The target is a protein annotated as a nitrate reductase from Hyphomicrobiales, possibly just one domain of it. The site is a face formed by β-strands and their adjoining loops, with hydrophobic side chains in the middle and charged ones around the rim.

Target sequence: MLRGLFAKRAGIPDPDRVAAERVKALAASLLALPDGAEITVSEIVCLDPACPGTETVILVMPKGGKTRAAKVAAPAAEVGEPELRSALVEAGFGVGA

The starting design is an 86-residue minibinder: GLKEILERVKESFLLYIEIILEKIGDKKVAKEIEKKIDEFIEKNDSIKILKRVAQALEIFLEKKKYKFDFTNFLDEVISLFIKSSQ

The predicted pose of the binder on its target:
């Protein structure tokens, strides 16, 4: 409990925010989005022991275009390039090599 | 303008709701919720209404053993679209 409080007061980045920003940056690097496009990364957590786990949802919001979502069945900290690339393709995006 | 921002926020919110409702597993309940949200949002053109719906969904999802902060999500999306419209 006190450990997280000290980290915030000391200006140490929140690990959950760091993971989300990393996935956001990775998605931006894989997508050739026009200026003004925005990306959000969120986690949905199942607390039921029968389906424990986290899914990462990436919303891609192009300026003047349709918002689309990519989903990875993993916590943001565990999302790598192969998983993200696959999810973006499934969501209908063209991705770079 | 403000109307374009609100439309983009509604679009993003409804898409996220669709994703989460897929996970609930009770398709009858999920479809009823989706229909009610869509009707309510279509008839109302207000960020205040979206936030009220988000709070209700947050409570409902906790009963289904899912955790997601819809209020924080909406605030982030609204901020991003306002910023990008300037």
């Amino acid at each position: 409990m006190l450990r997280g409080l000290f980290a915030k007061r000391a200006g140490i980045p929140d690990p959950d925010r760091v993971a989300a920003e990393r996935v956001k940056a990775l998605a931006a690097s894989l997508l050739a989005l026009p200026d003004g496009a925005e990306i959000t990364v969120s986690e949905i957590v199942c607390l039921d022991p029968a389906c424990p786990g986290t899914e990462t949802v990436i919303l891609v919001m192009p300026k003047g275009g349709k918002t689309r979502a990519a989903k990875v069945a993993a916590p943001a900290a565990e999302v790598g390039e192969p998983e993200l690339r696959s999810a973006l393709v499934e969501a209908g995006f063209g991705v770079g090599a | 303008g403000l109307k374009e921002i609100l439309e983009r926020v509604k679009e993003s919110f409804l898409l996220y709701i669709e994703i989460i409702l897929e996970k609930i597993g009770d398709k009858k309940v999920a479809k009823e919720i989706e229909k009610k949200i869509d009707e309510f949002i279509e008839k109302n053109d207000s960020i205040k209404i979206l936030k009220r719906v988000a709070q209700a969904l947050e409570i409902f999802l906790e009963k289904k053993k899912y955790k997601f902060d819809f209020t924080n999500f909406l605030d982030e999306v609204i901020s991003l679209f306002i910023k990008s419209s300037q």

All structures and binding outcomes here are predictions, with no affinity measurements behind them. The binder meets the site with helix 1, helix 4 and a loop spanning positions 65 to 68. Each mutant changes the binder and is compared with the current lead, initially the starting design.

The first mutant combines R8K and K23L in helix 1. Arg8 hydrogen-bonds to target Thr67 and the backbone of Pro62 and Gly65, while Lys23 forms a salt bridge with target Glu55. Predicted binding is essentially unchanged. Lys8 keeps the backbone bonds, and Leu23 trades the salt bridge for target Ile44, so hydrophobic contact may offset the lost charge pair.

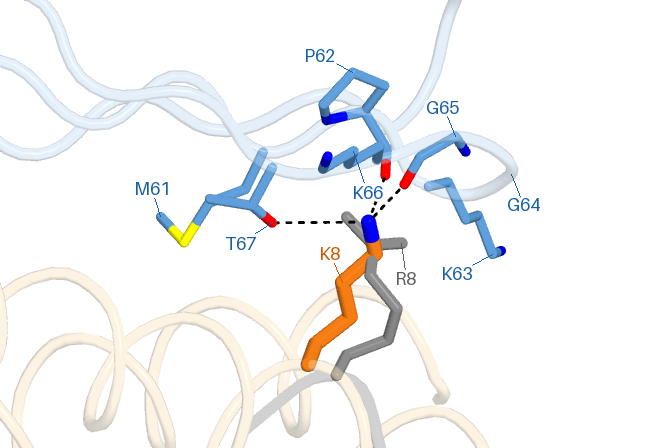
R8K beside target residues Met61 to Thr67, with the old side chain gray, the new one orange and the target's residues blue. Only one of the repeated predictions is pictured each time, with dashes for its possible hydrogen bonds; some don't hold up in repeat predictions, and the text doesn't count them.

S12H replaces a helix 1 serine hydrogen-bonded to target Thr67, and S84N a helix 4 serine that grazes target Gly36, Glu38 and Lys63. The mutant is strongly disfavored by the calculation. It has no reliable modelled placement, though histidine may be too large for position 12.

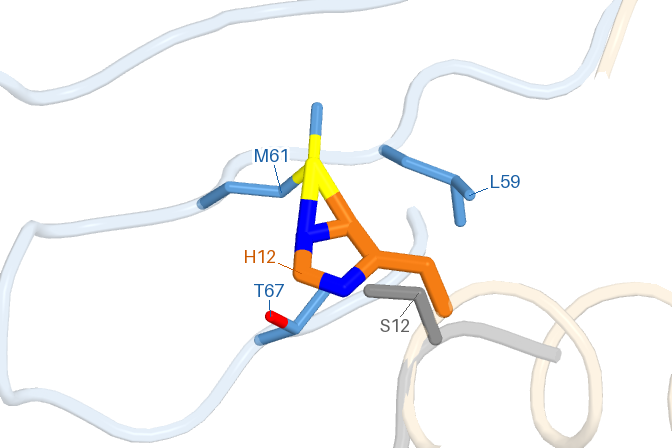
S12H with target Leu59, Met61 and Thr67.

I20L and Y66F alter the residues lying against target Ile44 and Cys46, respectively. Predicted binding stays about level. Both contacts persist, suggesting that leucine can stand in for isoleucine and that the tyrosine hydroxyl adds little.

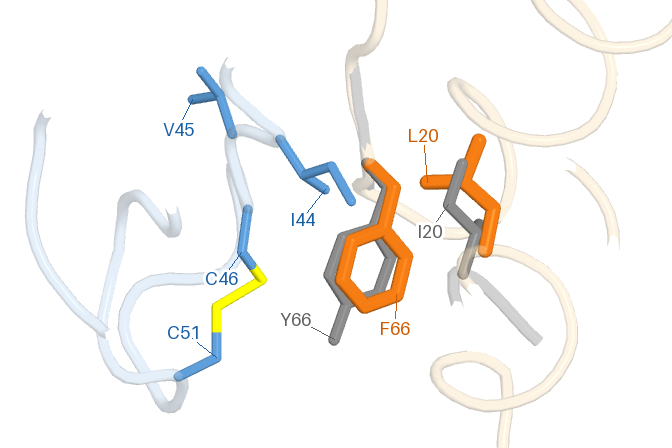
Y66F and I20L with target Ile44, Val45, Cys46 and Cys51.

R8A removes the side chain that bonds to the target's Pro62–Thr67 loop, and I20M changes the one resting on target Ile44. This is a poorer predicted binder, with an uncertain pose. Alanine cannot supply the side-chain hydrogen bonds that arginine and lysine do, a plausible cause, although methionine may also contribute.

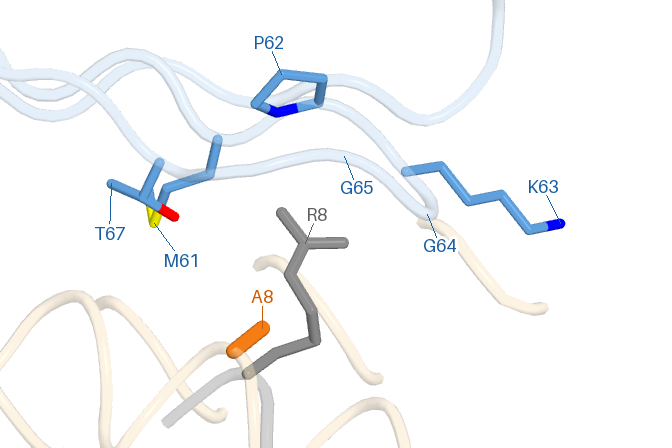
R8A with target Met61 to Gly65 and Thr67.

E11A comes with K23Y. Glu11 touches target Lys66 and hydrogen-bonds to both the side chain and backbone of Thr67, while Lys23 pairs with target Glu55. Predicted binding is reduced, and the complex is not confidently modelled. Since an earlier mutant tolerates losing the Lys23 charge, the missing carboxylate or the tyrosine's bulk is the likelier cost.

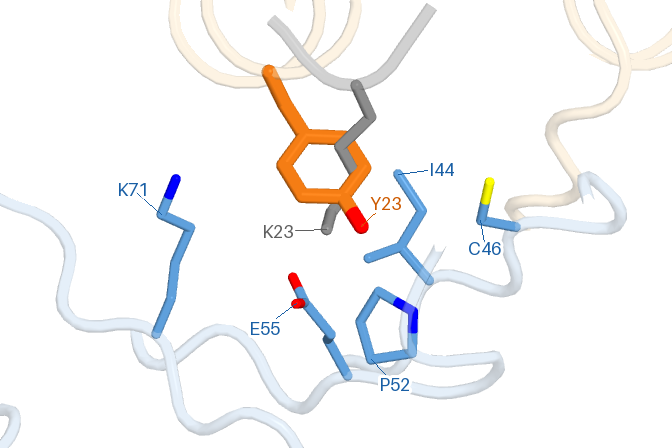
K23Y with target Ile44, Cys46, Pro52, Glu55 and Lys71.

K65R and Y66L both lie in the binder's loop. Lys65 shares a backbone hydrogen bond with target Leu47 and touches Asp48, and Tyr66 rests on target Cys46. The mutant is expected to be a stronger binder and becomes the current lead. Arg65 keeps those contacts, lies against Leu47 and adds a hydrogen bond to its backbone, while Leu66 still covers Cys46. The extra bond may explain the gain, but neither substitution is tested alone.

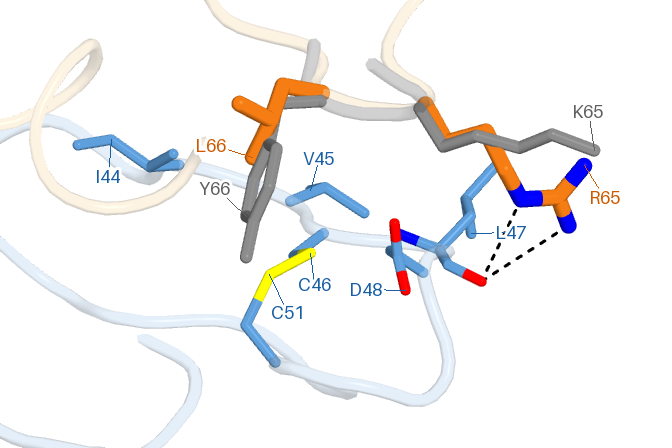
K65R and Y66L with target Ile44 to Asp48 and Cys51.

I20T and L66A shrink the side chains covering target Ile44 and Cys46. Predicted binding is sharply reduced. Both replacements only skim the target, and binder Tyr16 loses contact with target Leu59. This patch probably needs enough hydrophobic bulk to stay covered.

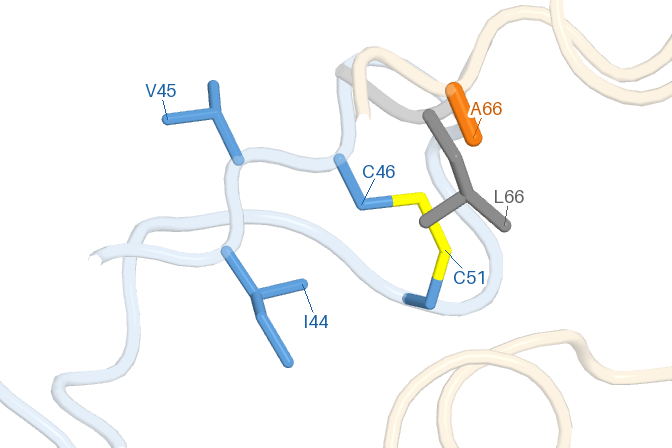
L66A with target Ile44, Val45, Cys46 and Cys51.

I20H changes the contact with target Ile44 again, alongside K83N at a helix 4 residue that scarcely reaches target Glu38. The result is a much poorer predicted binder with no dependable pose. A polar ring may suit the hydrophobic Ile44 badly, though K83N cannot be excluded.

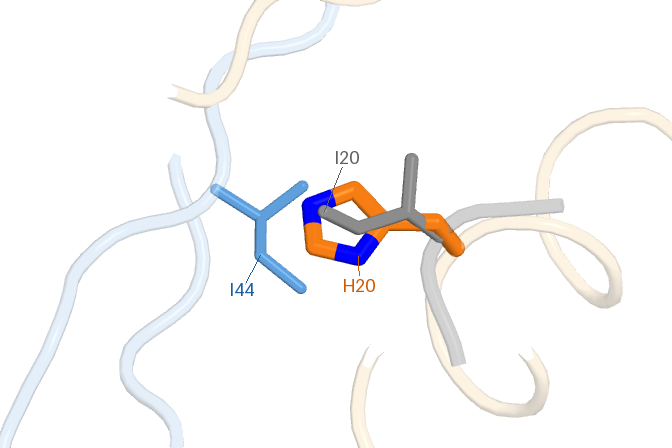
I20H with target Ile44.

R65F and F68W place new aromatic groups in the loop, where Arg65 engages target Leu47 and Asp48 and Phe68 sits on target Ser42 and Ile44. The calculation heavily disfavors the pair. Phe65 retains the backbone-to-backbone bond but lacks arginine's additional one, and Trp68 loses Ser42. Either loss could matter.

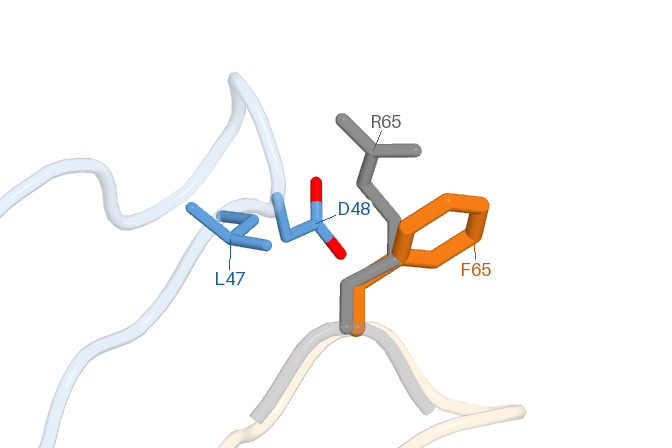
R65F with target Leu47 and Asp48.

S12A and L15T sit a turn apart in helix 1. In the current lead, Ser12 only brushes target Leu59, Met61 and Thr67, while Leu15 contacts target Leu59, Thr67 and Arg68. Predicted binding is greatly improved, and this mutant takes over as the current lead. Ala12 nestles against Met61, Thr15 keeps only Thr67, and binder Arg8 now bonds to the backbone of target Gly36 and Met61 instead of Pro62. Smaller side chains may let the helix seat better, though their separate contributions are unknown.

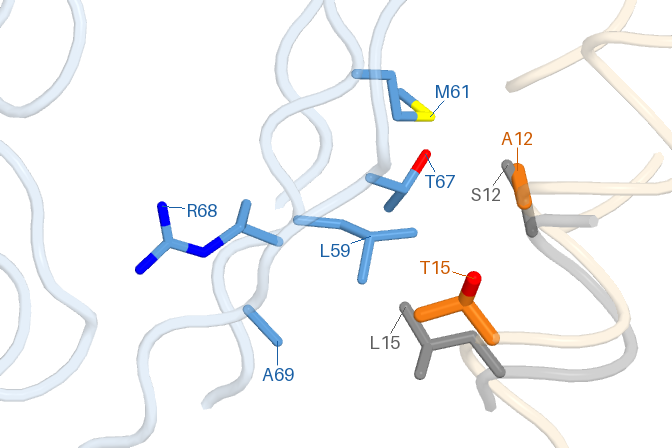
L15T and S12A with target Leu59, Met61, Thr67, Arg68 and Ala69.

E11D shortens the acid bonded to target Thr67, and N72R changes a helix 4 residue with no consistent target contact. Predicted binding hardly moves. Asp11 keeps the Thr67 bonds and pairs with target Lys66, while Arg72 pairs with target Asp14. These salt bridges may add little because water competes for exposed charges.

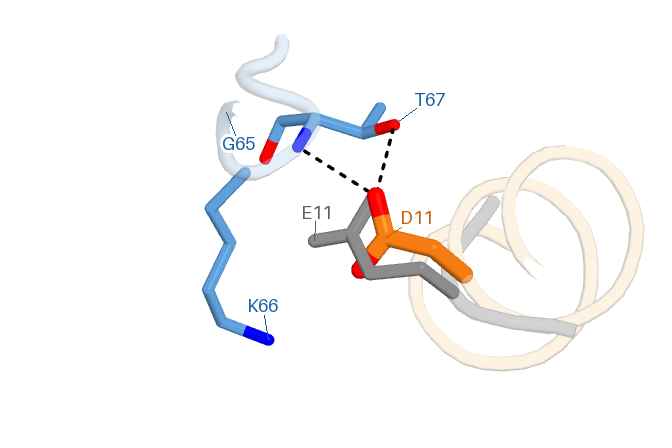
E11D with target Gly65, Lys66 and Thr67.

R8W replaces the arginine bonded to target Gly36 and Met61, and I82K an isoleucine with no lasting target contact. The mutant is expected to be a much weaker binder. Trp8 lies against target Glu38 and Met61 without the backbone bonds, and binder Glu11 loses a bond to target Thr67. Lost hydrogen bonding is a likely cause, but Lys82, still away from the target, could disturb the binder's fold.

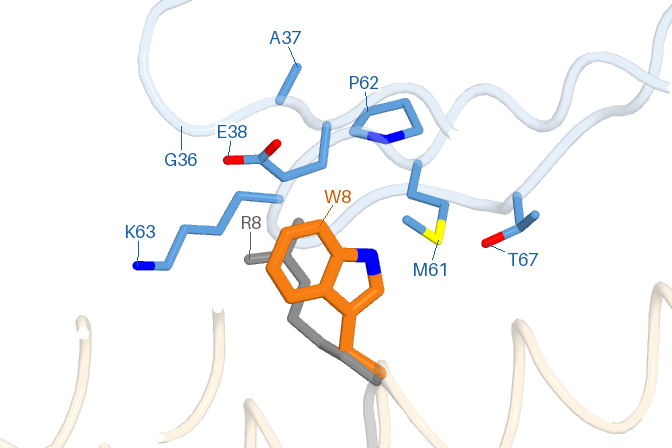
R8W with target Gly36 to Glu38, Met61 to Lys63 and Thr67.

E11D returns at the contact with target Thr67, this time with L80I, whose leucine leans on target Glu38. Predicted binding is about the same. Asp11 again holds Thr67 and pairs with Lys66, and Ile80 still reaches Glu38, so both positions seem to accept close relatives.

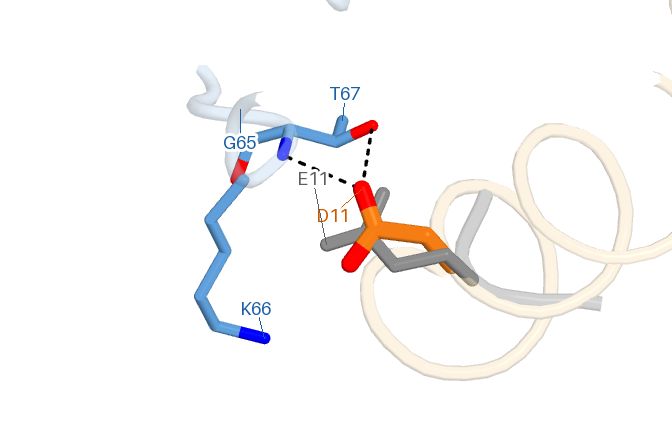
E11D beside target Gly65 to Thr67.

K23R is paired with F81Y. In the current lead, Lys23 touches target Ile44 as well as pairing with Glu55, and Phe81 covers target Glu38 and Met61. This is a far poorer predicted binder. Arg23 keeps the salt bridge but leaves Ile44, Tyr81 keeps only Met61, and binder Arg8 and Ala12 lose their hold on Met61. The added hydroxyl may unsettle the packing there.

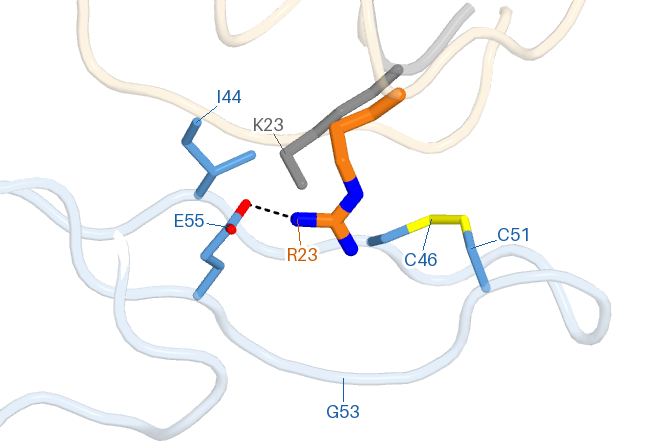
K23R with target Ile44, Cys46, Cys51, Gly53 and Glu55.

K23R, at the residue contacting target Ile44 and Glu55, is also combined with N72R, whose asparagine has no regular partner. The mutant is disfavored by the calculation. Arg23 again leaves Ile44 and now approaches target Lys71, while Arg72 pairs with target Asp14 but nears Lys8 and Arg17 of the target. Like-charge repulsion may contribute, and the earlier tolerance of N72R points tentatively to K23R.

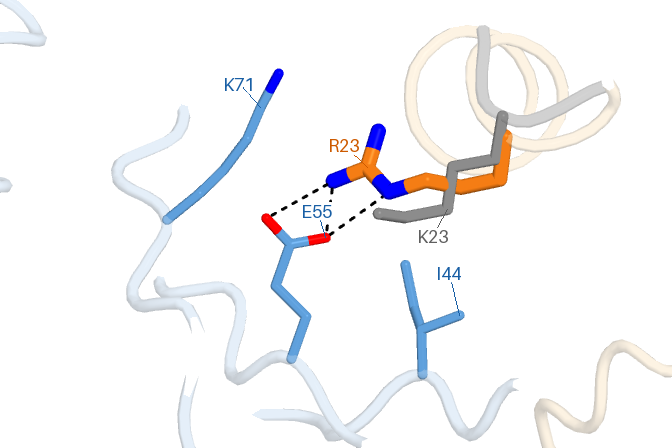
K23R with target Ile44, Glu55 and Lys71.

E76I and S84D both alter helix 4. Glu76 rests on target Thr40 near Glu21, and Ser84 now hydrogen-bonds to target Glu38 and the Gly36 backbone. Predicted binding is greatly reduced. Ile76 hardly reaches Thr40, while Asp84 loses both bonds and puts a negative charge beside Glu38, probably an unfavorable exchange.

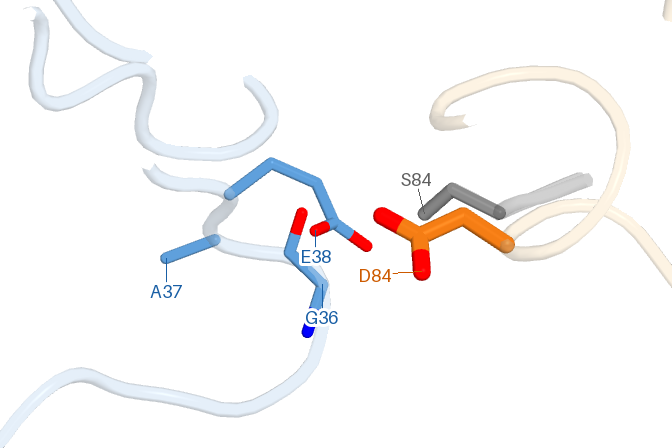
S84D with target Gly36, Ala37 and Glu38.

The best design carries S12A, L15T, K65R and Y66L. It is expected to be a much stronger binder than the start, and its interface is confidently modelled.

Final sequence: GLKEILERVKEAFLTYIEIILEKIGDKKVAKEIEKKIDEFIEKNDSIKILKRVAQALEIFLEKKRLKFDFTNFLDEVISLFIKSSQ

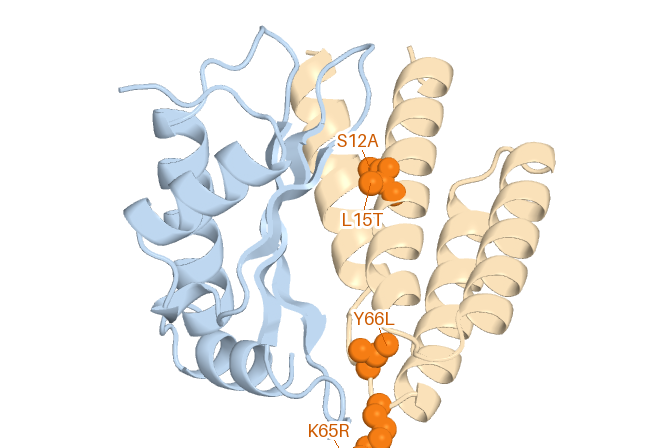
The final complex, with the target pale blue, the binder pale orange and the side chains that differ from the start as orange spheres.

The predictions favor a hydrophobic center held by hydrogen bonds at its edges, though paired substitutions make each position's preference an inference. Binder Tyr16, Ile19, Phe68 and Phe73, retained from the start, cover the target's strands. Target Ile44 suits isoleucine or leucine at binder position 20, Cys46 suits leucine or an aromatic at 66, and Met61 suits Ala12 and Phe81, with a compact Thr15 nearby.

At the edges, the calculation favors arginine at binder positions 8 and 65 to reach the target's backbone (lysine is tolerated at 8), an acid at 11 for target Thr67, and serine at 84 for target Gly36 and Glu38. Backbone bonds from binder residues 65 and 67 secure the loop, whereas extra salt bridges bring no evident predicted gain. The choices to avoid are polar residues at 20, alanine at 8, 11 or 66, large rings at 8, 12 or 65, arginine or tyrosine at 23, and an acid facing target Glu38.